Engineer: The target is an Actinomycetes (S)-ureidoglycine aminohydrolase cupin domain-containing protein, or one domain of it: MSSIRKFDPKTIAVESKPRDDSDAQVWANRLYTSADEKQFHGVWQAAPGVHANLPGQETVVVLEGRATVTGQNGASIDVAAGDLVFVDAGEVATWTVHEQLRKVFVINTP

The starting binder is a nanobody of 124 residues: AVQLQASGGGFVQPGGSLRLSCAASGFTFSTNTMGWFRQAPGKEREFVSYIGGIKGTTYYADSVKGRFTISRDNSKNTVYLQMNSLRAEDTATYYCAKGYPYDGGFKSDEYAYWGQGTQVTVSS

Modelled complex:
């Protein structure tokens, strides 16, 4: 059944998640999964630590916190609340979270 | 179509061991999170174990830590649950479950597809 849905991403509840490539606590609420399971959208929160990005293209709006995002070739950017961030497919980025970070994520895999 | 076929259950005495297998098809197995859950009669399905798709990171319910080991063989599209030091309270139907690529959880509603289950009975 189709719908139109609205959420407050700053306050929506998130659940503790078992994450494959994180050295600190992660929470998430996956709010959308496409039928072919190639698109995932939601809210993600992480404690300070090192968190590997998932394969695929990711678009992020940072809501709270600070991190350094490092690509596979060593290029990096610092990100904080209010930033719009794009990670190209295949970049294999790492998020080094300095202050507990909350973000909206939109992940697309080919 | 996604298919999950769990096997390896049976009757065992307390302290014994069983190895469950879950053969999977119809999806990209190697990136998919897989889990084991169990359900005793009259109870809700409860989390047993989790294995991630990327690095194979494992998690266990407190009640089975140190006794159960989850593993996967991506060449055979199969996830396993080695159950040692079995106790009467481990008696249940055991279900394997397919999560999502790169994503799973500790709750049953975070899993997309479920196998038929295999019965494990631990009795003295």
């Amino acid at each position: 059944m189709s719908s139109i849905r609205k959420f407050d991403p700053k306050t929506i509840a998130v659940e503790s998640k078992p994450r494959d490539d994180s050295d600190a606590q992660v929470w998430a609420n996956r709010l959308y999964t496409s039928a072919d399971e190639k698109q995932f959208h939601g809210v993600w929160q992480a404690a300070p630590g090192v968190h590997a990005n998932l394969p695929g293209q990711e678009t992020v709006v940072v809501l709270e916190g600070r991190a350094t995002v490092t690509g596979q070739n060593g290029a990096s950017i610092d990100v904080a609340a209010g930033d719009l961030v794009f990670v190209d497919a295949g970049e294999v980025a790492t998020w080094t979270v300095h202050e507990q970070l909350r973000k909206v994520f939109v992940i697309n895999t080919p | 179509a996604v298919q999950l076929q769990a096997s390896g259950g049976g009757f065992v005495q307390p302290g014994g061991s069983l190895r469950l297998s879950c053969a999977a098809s119809g999806f990209t197995f190697s990136t998919n999170t897989m889990g084991w859950f169990r359900q005793a009669p009259g109870k809700e399905r409860e989390f047993v174990s989790y294995i991630g798709g990327i690095k194979g990171t494992t998690y266990y319910a407190d009640s089975v830590k140190g006794r159960f080991t989850i593993s996967r063989d991506n060449s055979k599209n199969t996830v396993y649950l080695q159950m040692n030091s079995l106790r009467a309270e481990d008696t249940a139907t055991y279900y394997c479950a397919k999560g999502y690529p790169y994503d799973g959880g500790f709750k049953s509603d975070e899993y997309a597809y479920w196998g038929q289950g295999t019965q494990v009975t631990v009795s003295s």

Where do they meet?

Analyst: Both chains are numbered sequentially, with no antibody scheme. The binder's CDR2 loop lies along the target loop from Pro18 to Asp21. Its CDR3 reaches the target's charged Glu15, Lys17, Arg30 and Glu37 and nonpolar Phe40, Leu54 and Pro55. All structures and binding outcomes here are computed predictions, not observations.

Engineer: The binder's Asp103, in CDR3, forms salt bridges with target Lys17 and Arg30. True or false: Asp103 to Arg would boost affinity.

Analyst: False; predicted affinity falls sharply, and the mutant has no reliable placement on the target. Arginine probably meets repulsion from the two positive side chains that attract aspartate. The starting design remains the baseline.

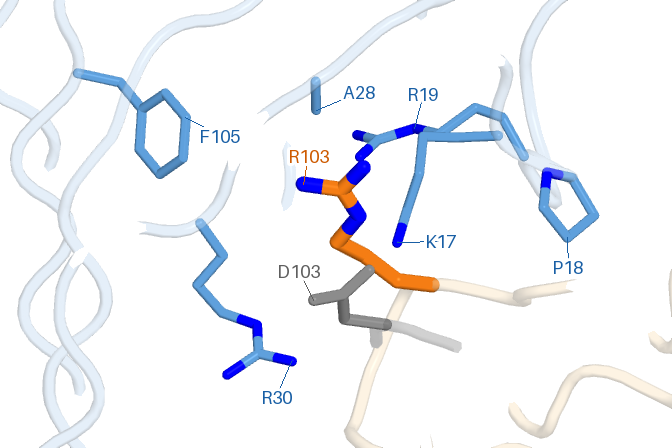
Asp103 to Arg, overlaid on the earlier pose, with the old side chain gray, the new one orange and target residues, including Lys17 and Arg30, blue. Here and below, any dashes link polar atoms that lie close in one sampled model; a bond that most other predictions lack is treated as absent in the text.

Engineer: In CDR2, Tyr59 rests on target Pro18 and hydrogen-bonds to the backbone of target Arg19. In CDR3, Lys98 pairs with target Glu37. What is expected from Tyr59 to Trp with Lys98 to Asn?

Analyst: Probably diminished binding, so both are dropped. The new contacts are uncertain. Asparagine cannot keep the salt bridge and tryptophan lacks tyrosine's hydroxyl, so either change could be responsible.

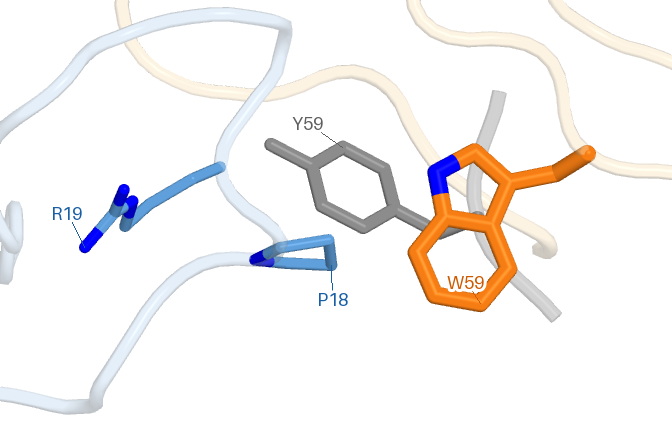
Tyr59 to Trp beside target Pro18 and Arg19.

Engineer: CDR3's Tyr100 lies against target Arg30, Thr33 and Glu37. Would Tyr100 to Ile be worth keeping?

Analyst: Yes, predicted binding improves, and this becomes the baseline. Ile100 sits against target Arg30 and Phe40, and the binder shifts. Its Thr31 and Ile54 now reach target Leu54 and Ala52, respectively, while its Lys98 loses the salt bridge. A compact nonpolar side chain may fit better beside the phenylalanine ring and let the loops resettle.

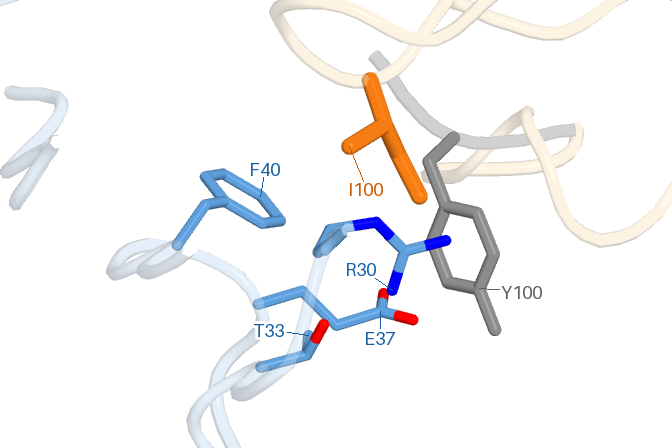
Tyr100 to Ile among target Arg30, Thr33, Glu37 and Phe40.

Engineer: Binder Asp103 still bridges target Lys17 and Arg30. Would Asp103 to Glu compromise the hold?

Analyst: Unlikely; the hold is predicted to tighten, and Glu103 joins the baseline. It lies against both target side chains, though only the salt bridge to Arg30 remains. The extra methylene plausibly improves packing while keeping a negative charge in this positive patch.

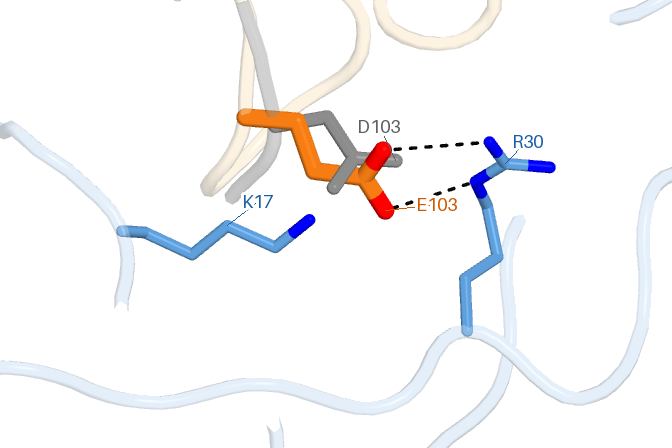
Asp103 to Glu with target Lys17 and Arg30.

Engineer: CDR3's Tyr102 now sits in a pocket of target Trp44, Asn53, Glu58, Lys103, Phe105 and Ile107, hydrogen-bonding to that glutamate and lysine. Binder Glu110 pairs with target Lys17 but lies near the like charge of target Glu15. Is Tyr102 to Ile with Glu110 to Tyr an upgrade or a downgrade?

Analyst: A large predicted downgrade, with no dependable pose, so the baseline stands. The mutant gives up both a hydrogen-bonding ring in the pocket and a charge pair, and either loss could matter.

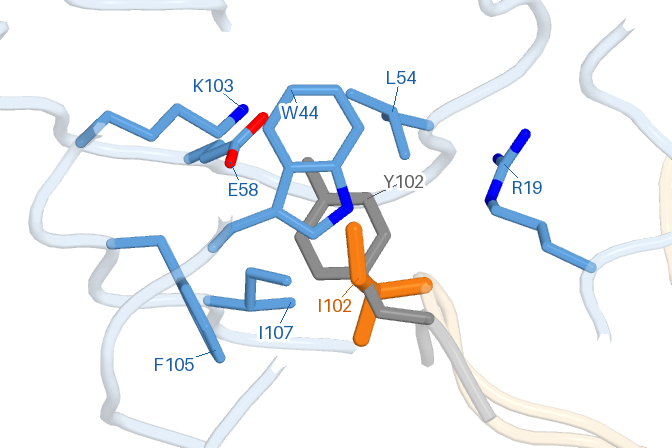
Tyr102 to Ile near target Trp44, Glu58, Lys103 and Phe105.

Engineer: Binder Ile100 contacts target Arg30 and Phe40, while Phe106, also in CDR3, only grazes target Pro18. After Ile100 to Trp and Phe106 to Val, does the binder attach better?

Analyst: No, it is predicted to attach far less well, and neither is kept. Its position is unresolved. Tryptophan may be too bulky where isoleucine outperforms tyrosine, but the valine could also disturb the loop.

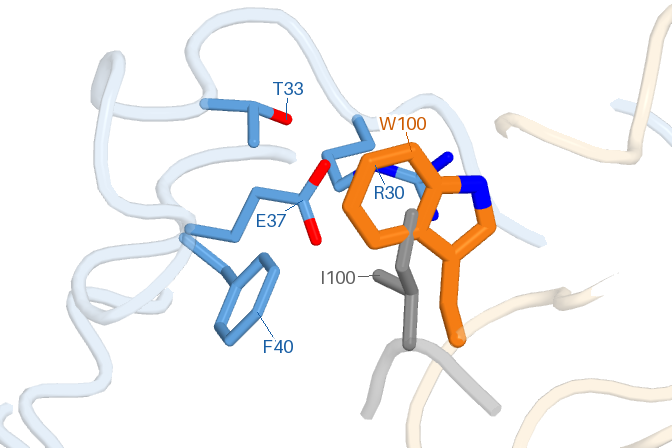
Ile100 to Trp among target Arg30, Thr33, Glu37 and Phe40.

Engineer: CDR2's Ile54 touches target Asp21 and Ala52, and its backbone hydrogen-bonds to that aspartate. True or false: Ile54 to Lys would raise affinity.

Analyst: False; computed affinity drops steeply, so isoleucine stays. No trustworthy pose emerges. Despite the nearby acid, this spot may depend on nonpolar packing that a flexible, charged lysine supplies poorly.

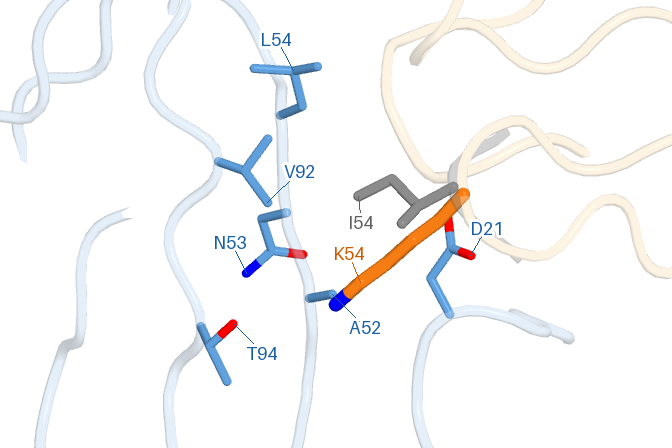
Ile54 to Lys, overlaid on the earlier pose, near target Asp21, Ala52 and Asn53.

Engineer: Also in CDR2, Tyr50 brushes target Pro18, and Lys55 lies against target Asp20 and Asp21, with backbone-mediated hydrogen bonds to both. What should Tyr50 to Ile with Lys55 to Glu do?

Analyst: Greatly diminished binding is expected, and the baseline holds. Ile50 settles against target Pro18, but Glu55 only skims target Asp20, Ser22 and Asp23, and binder Ile54 loses its backbone hydrogen bond. Repulsion from this acidic loop is a likely cause, though the two changes are not separated.

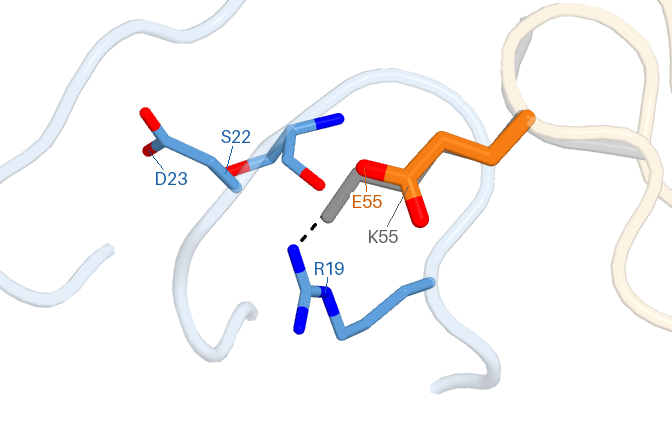
Lys55 to Glu near target Arg19, Ser22 and Asp23, with the old binder overlaid on the new pose.

Engineer: Binder Tyr102 occupies its pocket, bonded to target Glu58 and Lys103. Would Tyr102 to Gln alone be worth adopting?

Analyst: No, modelled binding declines severely. Gln102 hydrogen-bonds to target Trp44 and Glu58 and touches target Ile107, but loses target Lys103 and Phe105. Hydrogen bonds from CDR2 to the acidic loop also go. Polar contacts alone apparently cannot replace the broad aromatic ring.

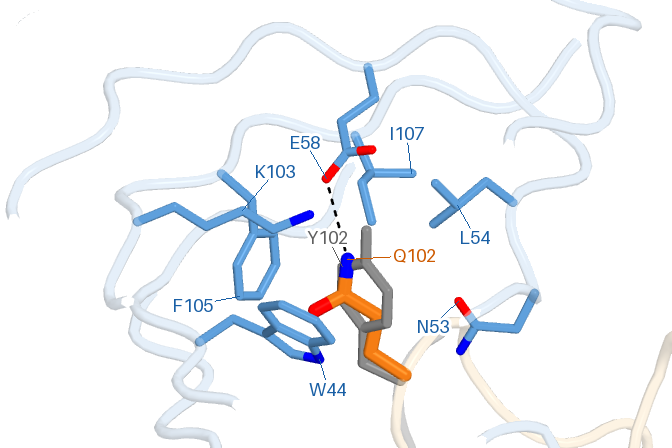
Tyr102 to Gln among target Trp44, Glu58, Lys103, Phe105 and Ile107.

Engineer: Binder Ile100 meets target Arg30 and Phe40, and its neighbor Pro101 rests on target Phe40, Pro55 and Ile107. Would Ile100 to Val with Pro101 to Leu weaken the hold?

Analyst: Yes, the prediction is a much weaker hold, so both are discarded. With no clear pose, the cause is conjecture: valine offers less packing surface, while leucine adds bulk and removes the proline constraint that may aim binder Tyr102.

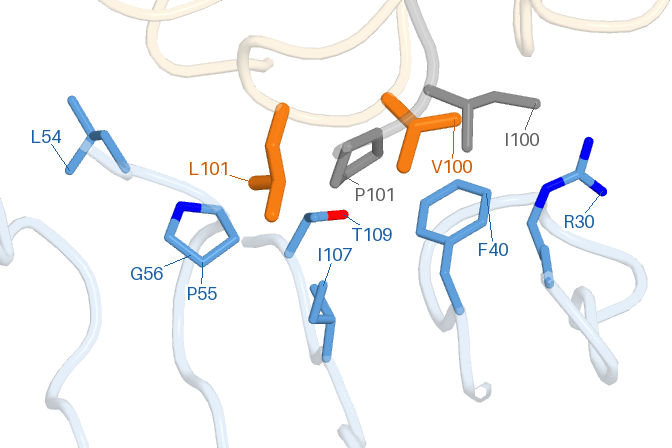
Pro101 to Leu and Ile100 to Val, overlaid on the earlier pose, near target Arg30, Phe40, Pro55 and Ile107.

Engineer: At that same contact with target Arg30 and Phe40, is Ile100 to Asn alone an upgrade or a downgrade?

Analyst: A major downgrade in predicted binding, and Ile100 stays. The mutant cannot be placed with confidence. Asparagine is roughly similar in size but polar, which suggests that this position needs nonpolar character as well as compactness.

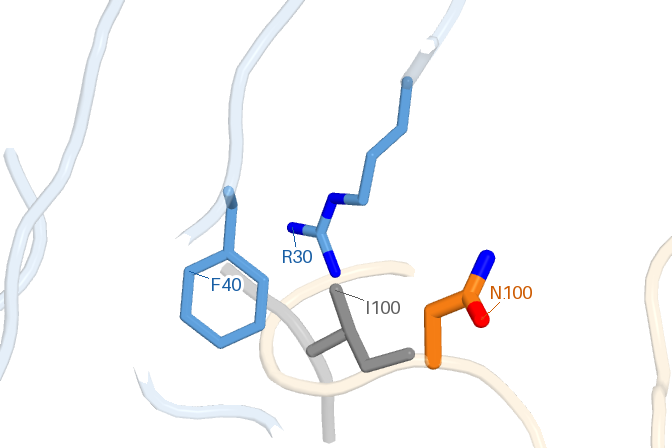
Ile100 to Asn beside target Arg30 and Phe40.

Engineer: Binder Ile54 touches target Asp21 and Ala52. CDR3's Tyr113 leans on target Glu37 and hydrogen-bonds to the target backbone from Asp36 to Lys38. Does Ile54 to Tyr with Tyr113 to Arg make the binder attach better?

Analyst: Yes, it is predicted to attach better, and both enter the baseline. Tyr54 keeps isoleucine's packing partners and adds target Asp20, to which its backbone now bonds. Arg113 bonds to the backbone of target Glu37 and Pro110. Broader coverage by the ring or arginine's reach to the target's chain end could explain the gain.

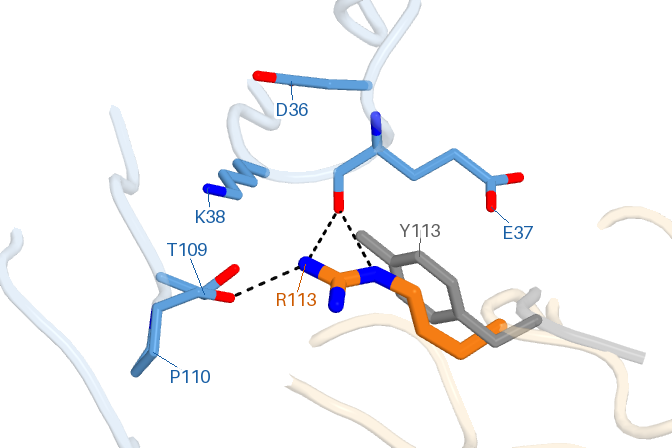
Tyr113 to Arg near target Asp36, Glu37, Lys38 and Pro110.

Engineer: CDR1's Thr31 now touches target Asn53, and CDR3's Gly99 has no lasting target contact. True or false: Thr31 to Ile with Gly99 to Gln would boost affinity.

Analyst: True, predicted affinity goes up, making this the baseline. Ile31 contacts target Asn53 and Pro55, and Gln99 hydrogen-bonds to target Arg19. Binder Glu103 also regains its salt bridge with target Lys17. Both new side chains seem to use previously unfilled space, so neither gets sole credit.

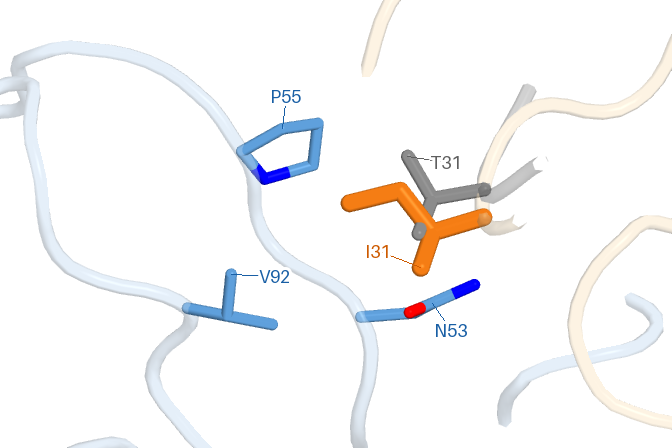
Thr31 to Ile near target Asn53, Pro55 and Val92.

Engineer: CDR2's Gly52 hardly reaches target Asp20, and binder Glu110 pairs with target Lys17. What is the expected outcome of Gly52 to Gln with Glu110 to Gln?

Analyst: Probably weaker binding, so neither carries forward. Gln52 lies against target Asp20 and bonds to its backbone, but Gln110 has only glancing contact with target Lys17 and Arg30. Binder Tyr54 and Gln99 also lose hydrogen bonds. Those losses and the missing salt bridge may outweigh the new contact.

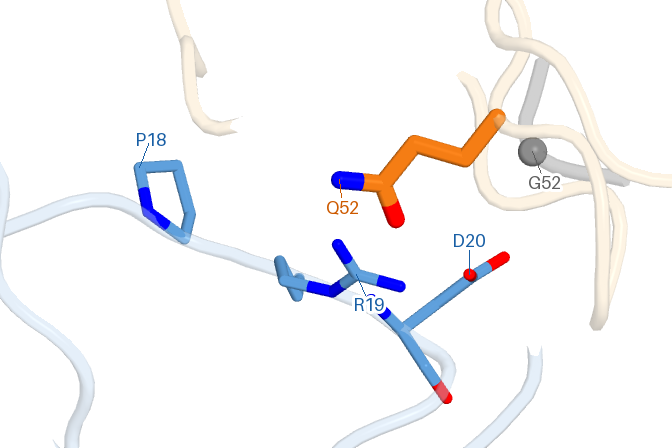
Gly52 to Gln beside target Pro18, Arg19 and Asp20.

Engineer: CDR1's Asn32 just grazes target Pro55, while binder Tyr102 fills the pocket by target Trp44 and Glu58. Would Asn32 to His with Tyr102 to Pro be worth keeping?

Analyst: No, predicted binding declines. The binder shifts, with His32 against target Leu54 and Pro102 against target Arg30, Trp44 and Phe105. The hydrogen bonds to target Glu58 and Lys103 disappear. Losing tyrosine probably hurts, as in the glutamine mutant, though histidine's share is unknown.

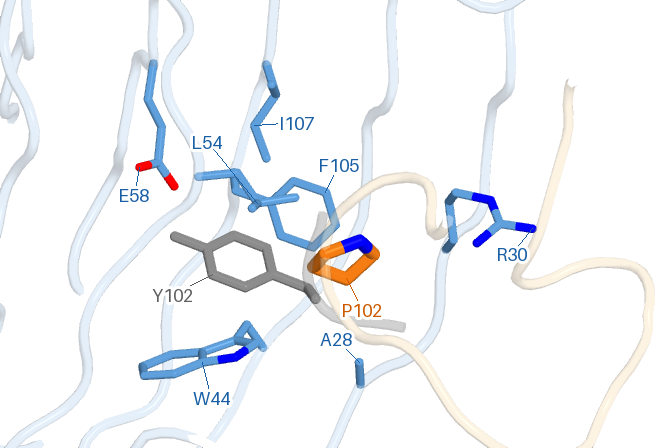
Tyr102 to Pro among target Arg30, Trp44, Glu58 and Phe105.

Engineer: Binder Tyr54 covers target Asp20, Asp21, Ala52 and Asn53. Binder Arg113 bonds to target Thr109 and the backbone of target Glu37 and Pro110. Would Tyr54 to Ile with Arg113 to Tyr compromise the hold?

Analyst: Yes, the modelled hold loosens, and the baseline stays. Ile54 makes only faint contact with target Asp21, while Tyr113 keeps target Glu37 but misses the chain end. This reversal supports the value of the pair without showing which member matters more.

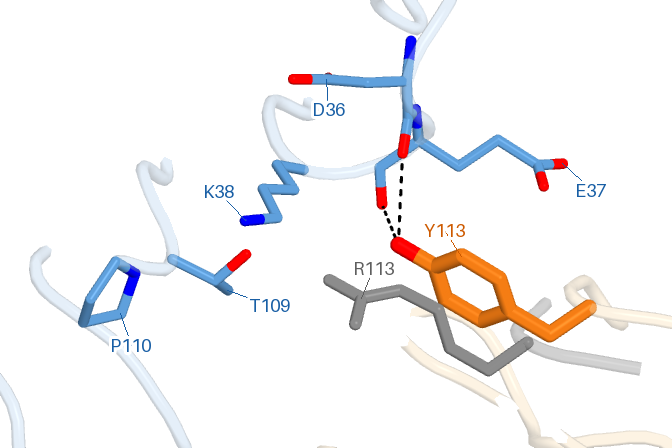
Arg113 to Tyr near target Glu37, Thr109 and Pro110.

Engineer: With binder Arg113 spanning target Glu37, Thr109 and Pro110, is Arg113 to Lys an upgrade or a downgrade?

Analyst: Neither; it is a predicted sideways move, and arginine is retained. Lys113 gives up the chain end but rests on target Glu37 and bonds to the backbone there and at target Asp36. Either long, positive hydrogen-bond donor seems to suit this acidic edge.

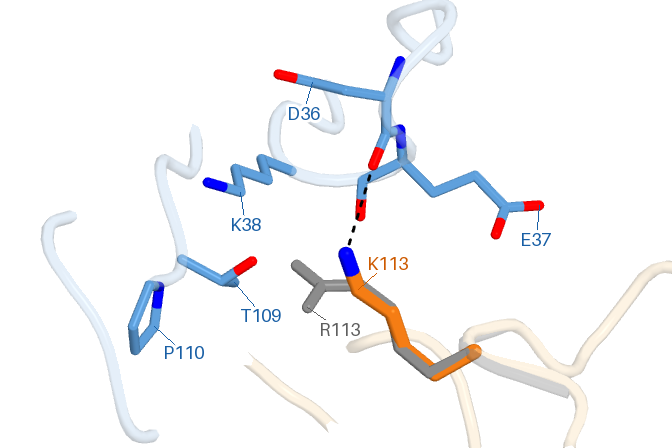
Arg113 to Lys near target Asp36, Glu37, Thr109 and Pro110.

Engineer: Which design is best overall?

Analyst: The one combining Thr31 to Ile, Ile54 to Tyr, Gly99 to Gln, Tyr100 to Ile, Asp103 to Glu and Tyr113 to Arg. It is predicted to bind far better than the start, with a confidently modelled interface: AVQLQASGGGFVQPGGSLRLSCAASGFTFSINTMGWFRQAPGKEREFVSYIGGYKGTTYYADSVKGRFTISRDNSKNTVYLQMNSLRAEDTATYYCAKQIPYEGGFKSDEYARWGQGTQVTVSS

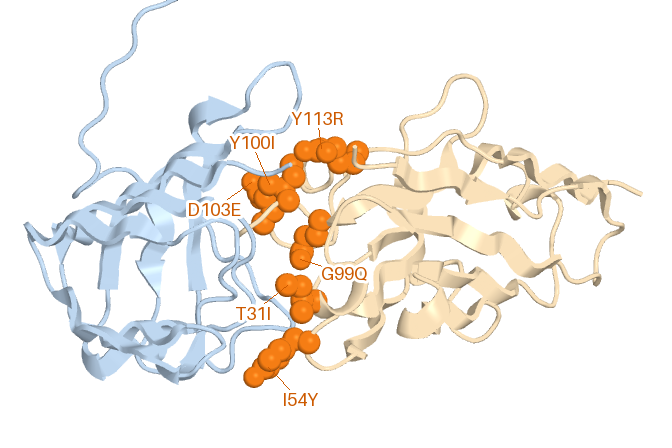
The whole final complex, with the target pale blue, the binder pale orange and side chains that differ from the start as orange spheres.

Engineer: What does this target want from a binder?

Analyst: The predictions favor an interface centered on CDR3. Binder position 100 wants a compact nonpolar side chain against target Phe40, next to the retained Pro101. Position 102 wants tyrosine, with its ring by target Trp44 and Phe105 and hydrogen bonds to target Glu58 and Lys103. Position 103 wants an acid, preferably glutamate, facing target Lys17 and Arg30.

Around that core, paired changes support the binder's Tyr54 and Lys55 along the acidic target loop, nonpolar Ile31, hydrogen-bonding Gln99, negative Glu110 and Arg113, where lysine does about as well. The predictions disfavor positive charge at binder positions 54 and 103, a polar amide at 100 and replacing the tyrosine at 102. Less certainly, they also argue against an acid at 55 and very large side chains at 100.